User: The target is a DUF3224 domain-containing protein from Saccharothrix.

Target sequence: MGTQAKSDFEILTWDQDALPGADGGVMATRTTSRHRLSGDIEGEAVAELLMAHAGETYAGIMGMFRVTGSIAGRSGTFVLRNNAVFESGAVRGEVSVVPGSATGELAGLSGDGEYRSEGTRAGVITLDYDLG

Starting nanobody sequence: QVQLVESGGGLVQAGGSLRLSCAASESISDNYYMGWFRQAPGPEREFVATIKWNKDNTYYRNSVKGRFTISRDNAKNTVYLQMNNMKPEDTAVYYCAAGIIGLLYNAGDVDYWGQGTQVTVSS

All structures and outcomes here are computational predictions, with no experiment to confirm them.

Numbering each chain sequentially, is the nanobody with Y33L and D111E predicted to be the better binder?

Reply: No, it is predicted worse, so the starting design remains the incumbent. There, binder Tyr33 rests against target Trp14 and hydrogen-bonds to the backbone of target Gln16, while binder Asp111 forms a salt bridge with target Arg121. Leucine lacks the ring and hydroxyl, and glutamate holds its charge farther out. Either could matter, but the candidate has no reliable bound structure to inspect.

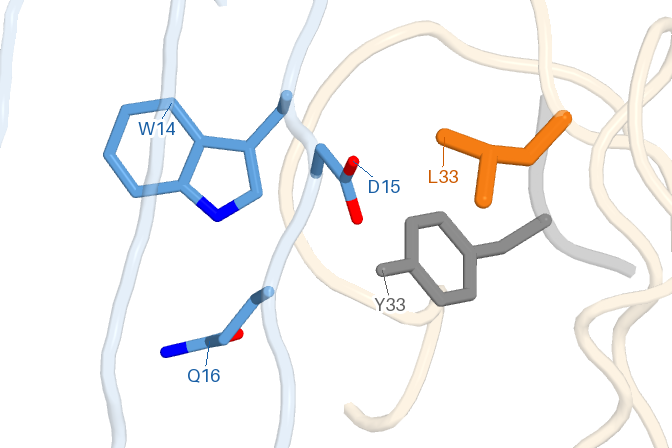
Y33L is shown beside target Trp14, Asp15 and Gln16, with the old side chain gray, the new one orange and target residues blue. Each close-up shows one of several predicted models, with close polar atoms joined by dashes; only those that persist from model to model count as bonds in the text.

User: Do Y33Q, Y59N and L104Y together do anything to binding?

Reply: Yes, they are predicted to weaken it. Binder Tyr33 and Tyr59 both hydrogen-bond to the target's Gln16 backbone, while binder Leu104 has no stable partner. The shorter amides may not reach as far as the tyrosines, though the candidate's placement is uncertain and no mutation can be singled out.

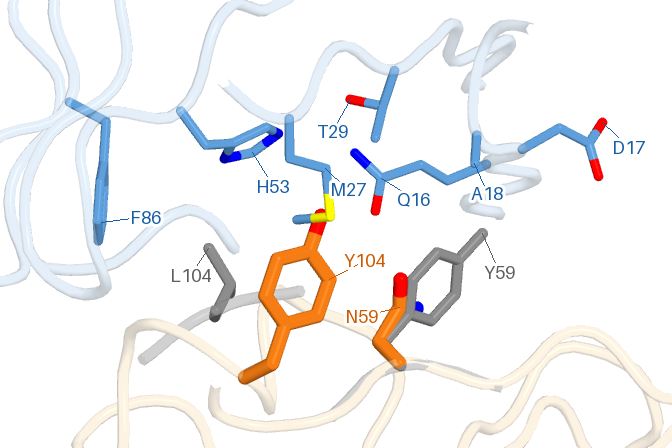
L104Y and Y59N are overlaid on the incumbent's pose near target Gln16, Asp17, Met27 and His53.

User: Suppose G99R is introduced. What happens to binding?

Reply: It is expected to weaken in this design. Binder Gly99, in CDR3, makes no lasting target contact, so lost contacts do not explain the result. A large side chain may be hard to accommodate in the loop as it stands, and no convincing complex emerges.

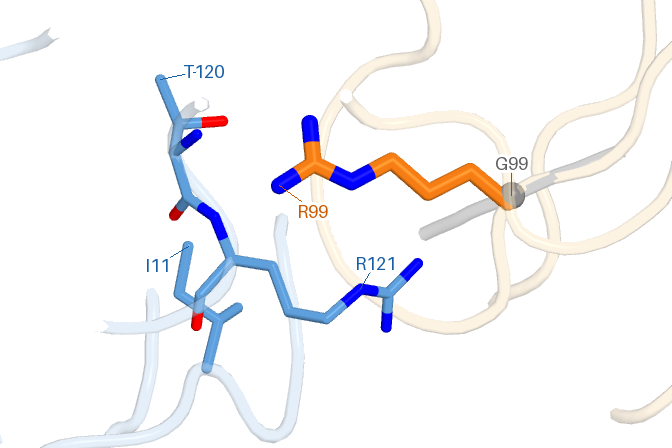
G99R is overlaid on the incumbent's pose near target Ile11, Thr120 and Arg121.

User: Is the candidate with Y33T and I101N predicted to bind better?

Reply: No, it is predicted worse. Binder Ile101 lies against target Ile11 and Trp14, and binder Tyr33 meets the same tryptophan from CDR1. Small polar replacements plausibly cover this hydrophobic patch poorly, although their own contacts cannot be assigned.

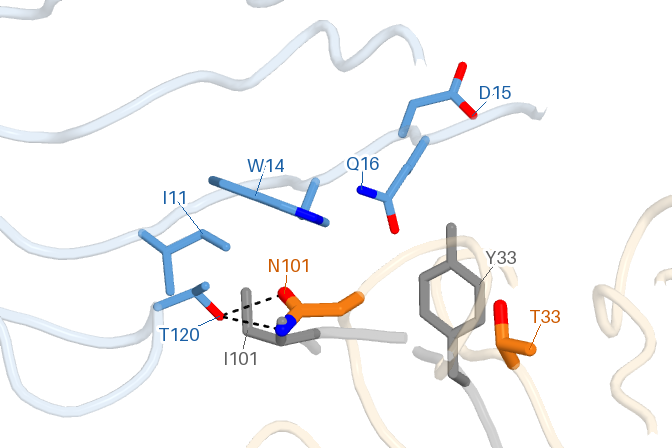
I101N and Y33T appear with target Ile11, Trp14 and Gln16.

User: Does pairing Y33N with I101L affect binding at all?

Reply: Yes, predicted binding weakens, and the docking becomes uncertain. Leucine keeps binder position 101 hydrophobic but branches differently, which could alter the fit against target Ile11 and Trp14. Losing the binder's Tyr33 ring could equally account for the result.

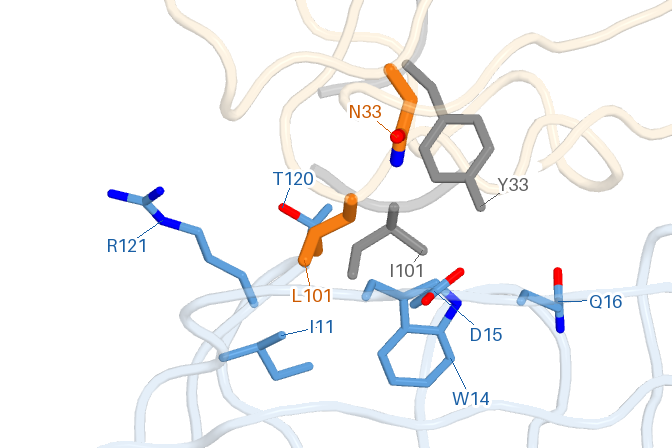
I101L and Y33N are shown near target Ile11, Trp14, Gln16 and Arg121.

User: What happens if the binder takes D111W?

Reply: Binding is expected to weaken. Tryptophan cannot replace the salt bridge from binder Asp111 to target Arg121, and the candidate finds no dependable position. The lost charge is a likely cause, with added bulk another possibility.

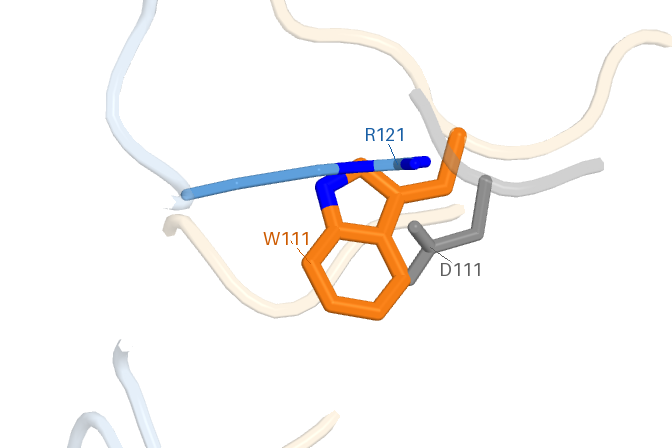
D111W is shown beside target Arg121.

User: Is Y33S alone predicted to make a better binder?

Reply: No, it is predicted worse, with no well-defined complex. This candidate isolates binder Tyr33. Serine keeps a hydroxyl but is probably too short to both cover target Trp14 and reach the target's Gln16 backbone.

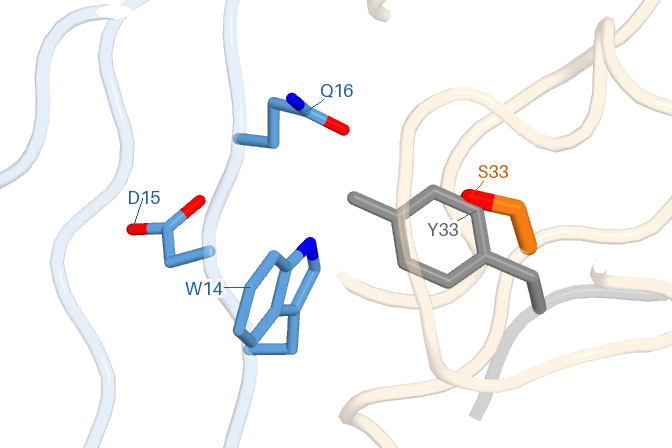
Y33S appears with target Trp14, Asp15 and Gln16.

User: Do L103M and Y105T change binding?

Reply: Yes, they weaken it in the prediction. Binder Leu103 only grazes target Gln16 and His53, while binder Tyr105 leans on target Glu56. Threonine may give up surface that flexible methionine does not recover, but the new arrangement is too uncertain to tell.

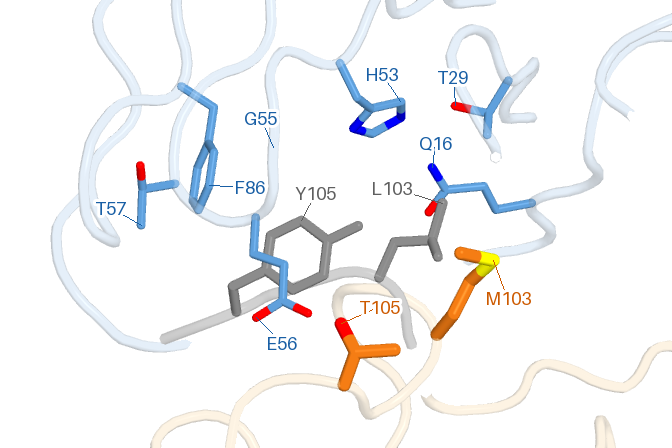
L103M and Y105T are shown near target Gln16, His53, Glu56 and Phe86.

User: Suppose L103F and V110I go in together. What follows?

Reply: Binding is expected to improve, and this candidate becomes the incumbent. Where binder Leu103 only skims the surface, Phe103 settles against target His53, a ring that a flat aromatic side chain can cover well. Binder position 110 has no persistent contact before or after. That points toward Phe103, although the mutations are not tested separately.

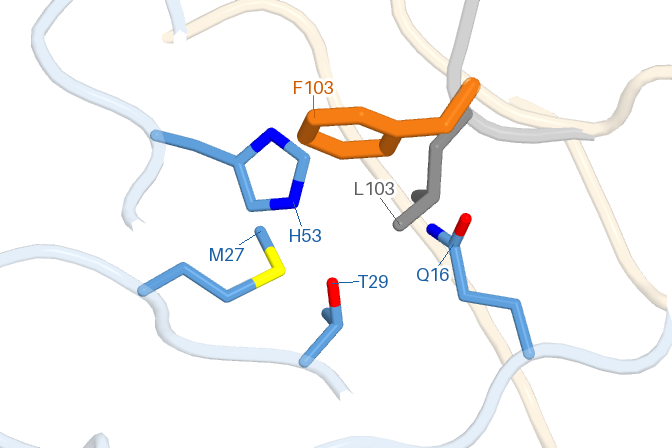
L103F appears with target Gln16, Met27, Thr29 and His53.

User: On this incumbent, are Y33S and L104Y predicted to give a better binder?

Reply: No, the prediction is worse, and the binder cannot be placed reliably. Serine again removes the ring that meets target Trp14. Since Y33S alone is unfavorable in the starting design, it may suffice here, leaving the effect of binder Tyr104 unknown.

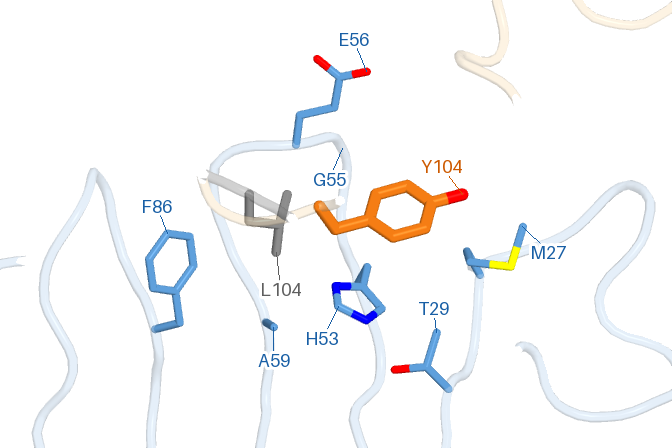
L104Y is shown near target Met27, His53, Glu56 and Phe86.

User: Does G99R do anything to binding with Phe103 and Ile110 in the binder?

Reply: Yes, it greatly strengthens predicted binding and is carried forward. Binder Arg99 only brushes target Trp14 and Gln16, which hardly explains so large a gain, but the interface shifts around it. Binder Asn31 now meets target Asp15, and the binder's framework Phe47 meets target Glu56. Binder Lys52 moves its hydrogen bond from the target's Trp14 backbone to that of Gln16. Meanwhile, binder Tyr33 leaves target Trp14, and binder Asn57 loses its bond to target Gln16.

The same mutation is unfavorable in the starting design, so its value apparently depends on L103F, V110I or both, perhaps through the shape of CDR3.

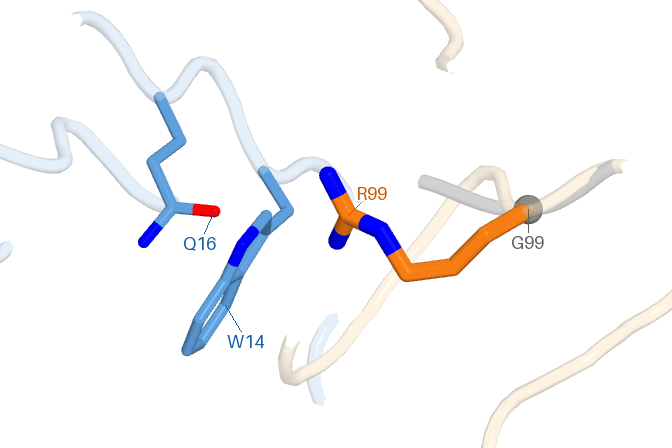
G99R is shown near target Trp14 and Gln16, with the previous binder overlaid on the new pose.

User: What happens if K52R, I100R and L104P are added?

Reply: Binding is expected to improve, making this the incumbent. Binder Arg52 keeps the lysine's salt bridges to target Asp15 and Asp17 and its bond to the target's Gln16 backbone, and also lies against that glutamine. Binder Arg100 trades a glancing contact with target Trp14 for a hydrogen bond to the target's Leu12 backbone. These arginines sit near like charges, target Arg30 and Arg121 respectively. Binder Pro104 touches target Met27 less than leucine does, but may stiffen the loop.

Elsewhere, binder Tyr33 regains target Trp14, bonds to its backbone and rests on target Gln16. Binder Asn31, Asn57 and Tyr59 lose interactions with target Asp15, Asp17 and Ala18 respectively. The gain belongs to the mutations as a group.

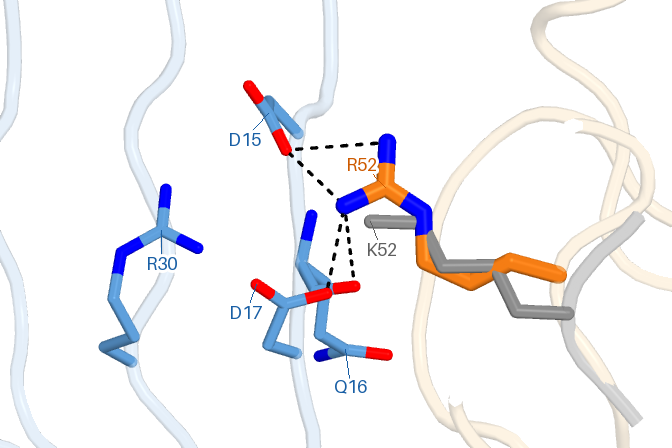
K52R appears with target Asp15, Gln16, Asp17 and Arg30.

User: Is the candidate with G102Y and Y105R predicted to be better?

Reply: No, it is predicted far worse, with no credible docking. The backbone of binder Gly102 hydrogen-bonds to target Trp14, and a bulky side chain may prevent that close approach. Binder Tyr105 lies across target Met27, His53, Glu56, Thr57 and Phe86 and bonds to the histidine. Arginine may fill that site poorly despite the nearby acid.

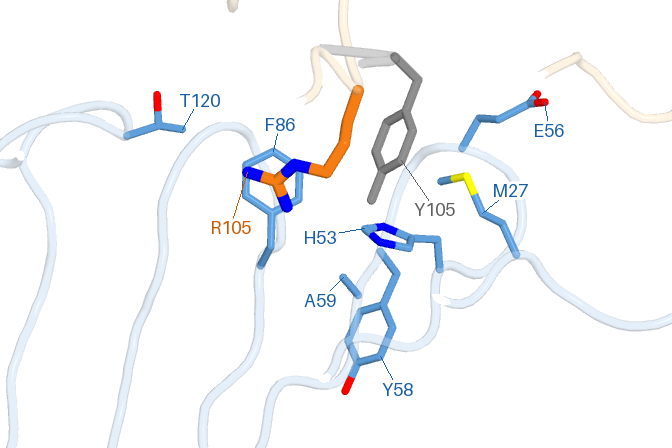
Y105R is overlaid on the incumbent's pose near target Met27, His53, Glu56 and Phe86.

User: Do T58S, R99N and G102N have any effect on binding?

Reply: Yes, computed binding weakens sharply. Binder Thr58 makes only slight contact with target Ala18, but binder Arg99 now hydrogen-bonds to target Gln16, and binder Gly102 to target Trp14. Asparagine may be too short at 99 or too restrictive at 102. Without a trustworthy structure, the causes stay entangled.

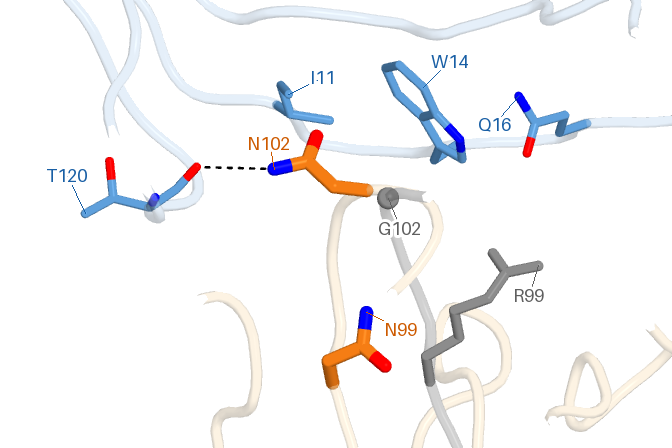
G102N and R99N are shown with target Ile11, Trp14, Gln16 and Thr120.

User: Suppose I101V and D111R are introduced. How does binding respond?

Reply: It is expected to weaken greatly, and the binding mode is unresolved. Binder Ile101 nestles against target Ile11, Trp14 and Arg121, and its backbone bonds to that arginine. Valine trims the side chain, while D111R turns the arginine's salt-bridge partner into a like charge. Repulsion and looser packing may both contribute.

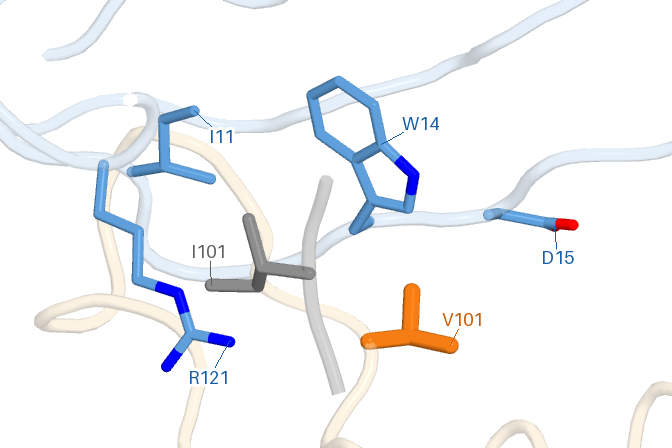
I101V is overlaid on the incumbent's pose near target Ile11, Trp14 and Arg121.

User: Is G108E predicted to make the better binder?

Reply: No, it is predicted comparable, and the incumbent stays. Neither glycine nor glutamate at binder position 108 engages the target consistently, which may explain the tolerance. Binder Tyr105 loses its contact with target Thr57 at no evident cost.

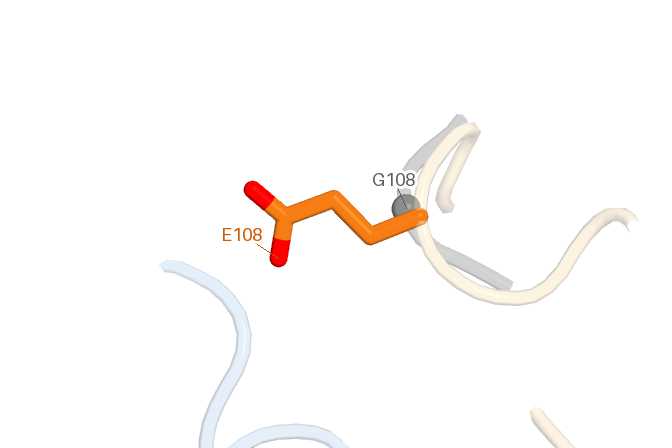
G108E is shown with no target residue close enough to draw.

User: Do Y33K and I101L do anything to binding?

Reply: Yes, they are predicted to weaken it severely, leaving no clear bound arrangement. Binder Tyr33 rests on target Trp14 and Gln16 and hydrogen-bonds to both backbones, a role flexible lysine is unlikely to fill. Leucine may also fit less well against target Ile11 and Trp14, but I101L is never tested alone.

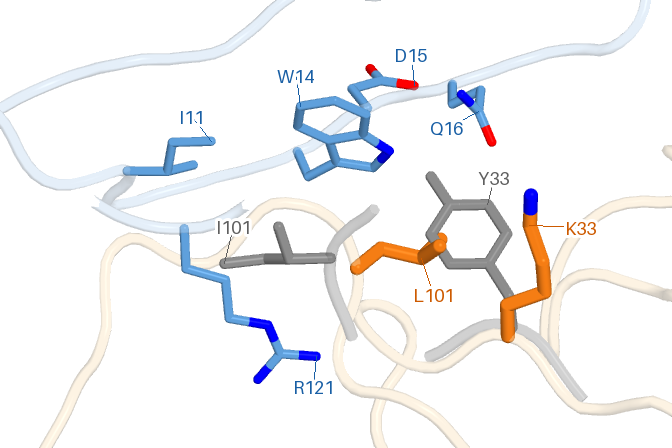
I101L and Y33K are overlaid on the incumbent's pose near target Ile11, Trp14, Gln16 and Arg121.

User: What happens with R52S, Y59W and F103G?

Reply: Binding is expected to be far weaker. Serine cannot keep the salt bridges from binder Arg52 to target Asp15 and Asp17. Glycine removes the binder's Phe103 ring, now seated among target Met51, His53, Ile61, Phe86, Val91 and Thr120. Tryptophan adds bulk where binder Tyr59 meets target Met27. Any of these could hurt, and the candidate's structure is too doubtful to distinguish them.

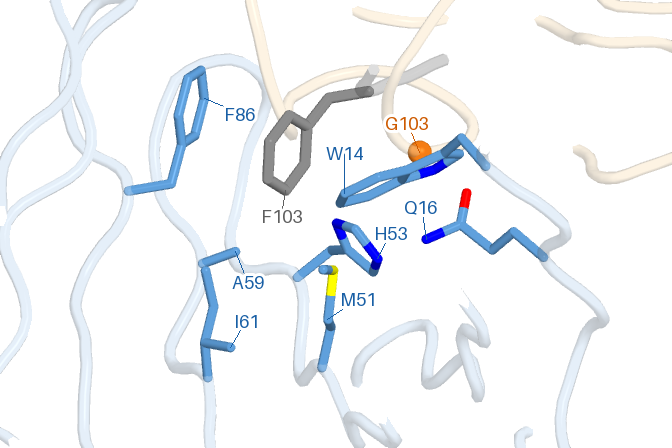
F103G appears with target Met51, His53, Ile61 and Phe86.

User: Which design is best overall?

Reply: The incumbent, carrying K52R, G99R, I100R, L103F, L104P and V110I, is predicted to bind far better than the start and has a confidently modelled interface.

Its sequence: QVQLVESGGGLVQAGGSLRLSCAASESISDNYYMGWFRQAPGPEREFVATIRWNKDNTYYRNSVKGRFTISRDNAKNTVYLQMNNMKPEDTAVYYCAARRIGFPYNAGDIDYWGQGTQVTVSS

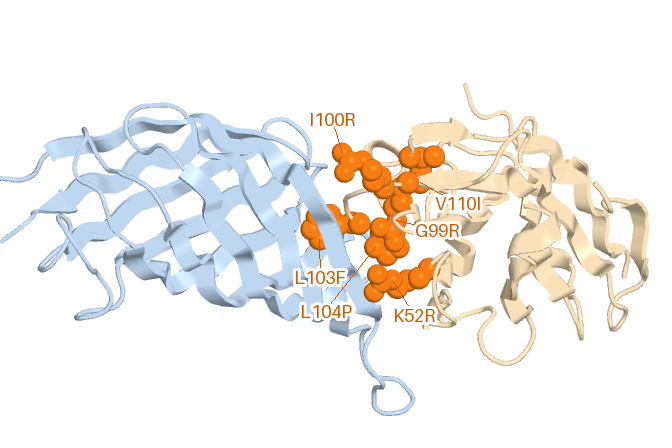
The whole final complex shows the target in pale blue, the binder in pale orange and side chains that differ from the start as orange spheres.

User: What does this target want from a binder?

Reply: The predictions favor aromatic and hydrophobic side chains across the target's strands. Binder Tyr33 combines ring packing with hydrogen bonds at target Trp14 and Gln16, and binder Ile101 covers target Ile11 and Trp14. Binder Phe103 and Tyr105 occupy the surface around target His53 and Phe86, with binder Gly102 probably letting the loop lie close.

They also favor complementary charges: binder Arg52 and Lys55 at the target's Asp15 and Asp17 patch, binder Arg61 at target Glu56, and binder Asp111 at target Arg121. Binder Arg99 is favored only after L103F and V110I are present, so a rejected mutation can merit another try once its loop changes.

The predictions argue against replacing binder Tyr33 or removing the acid at 111, each supported by a single mutation. Shrinking binder residues 101, 103 or 105, or enlarging Gly102, also looks unfavorable, though that evidence comes only from combined mutations.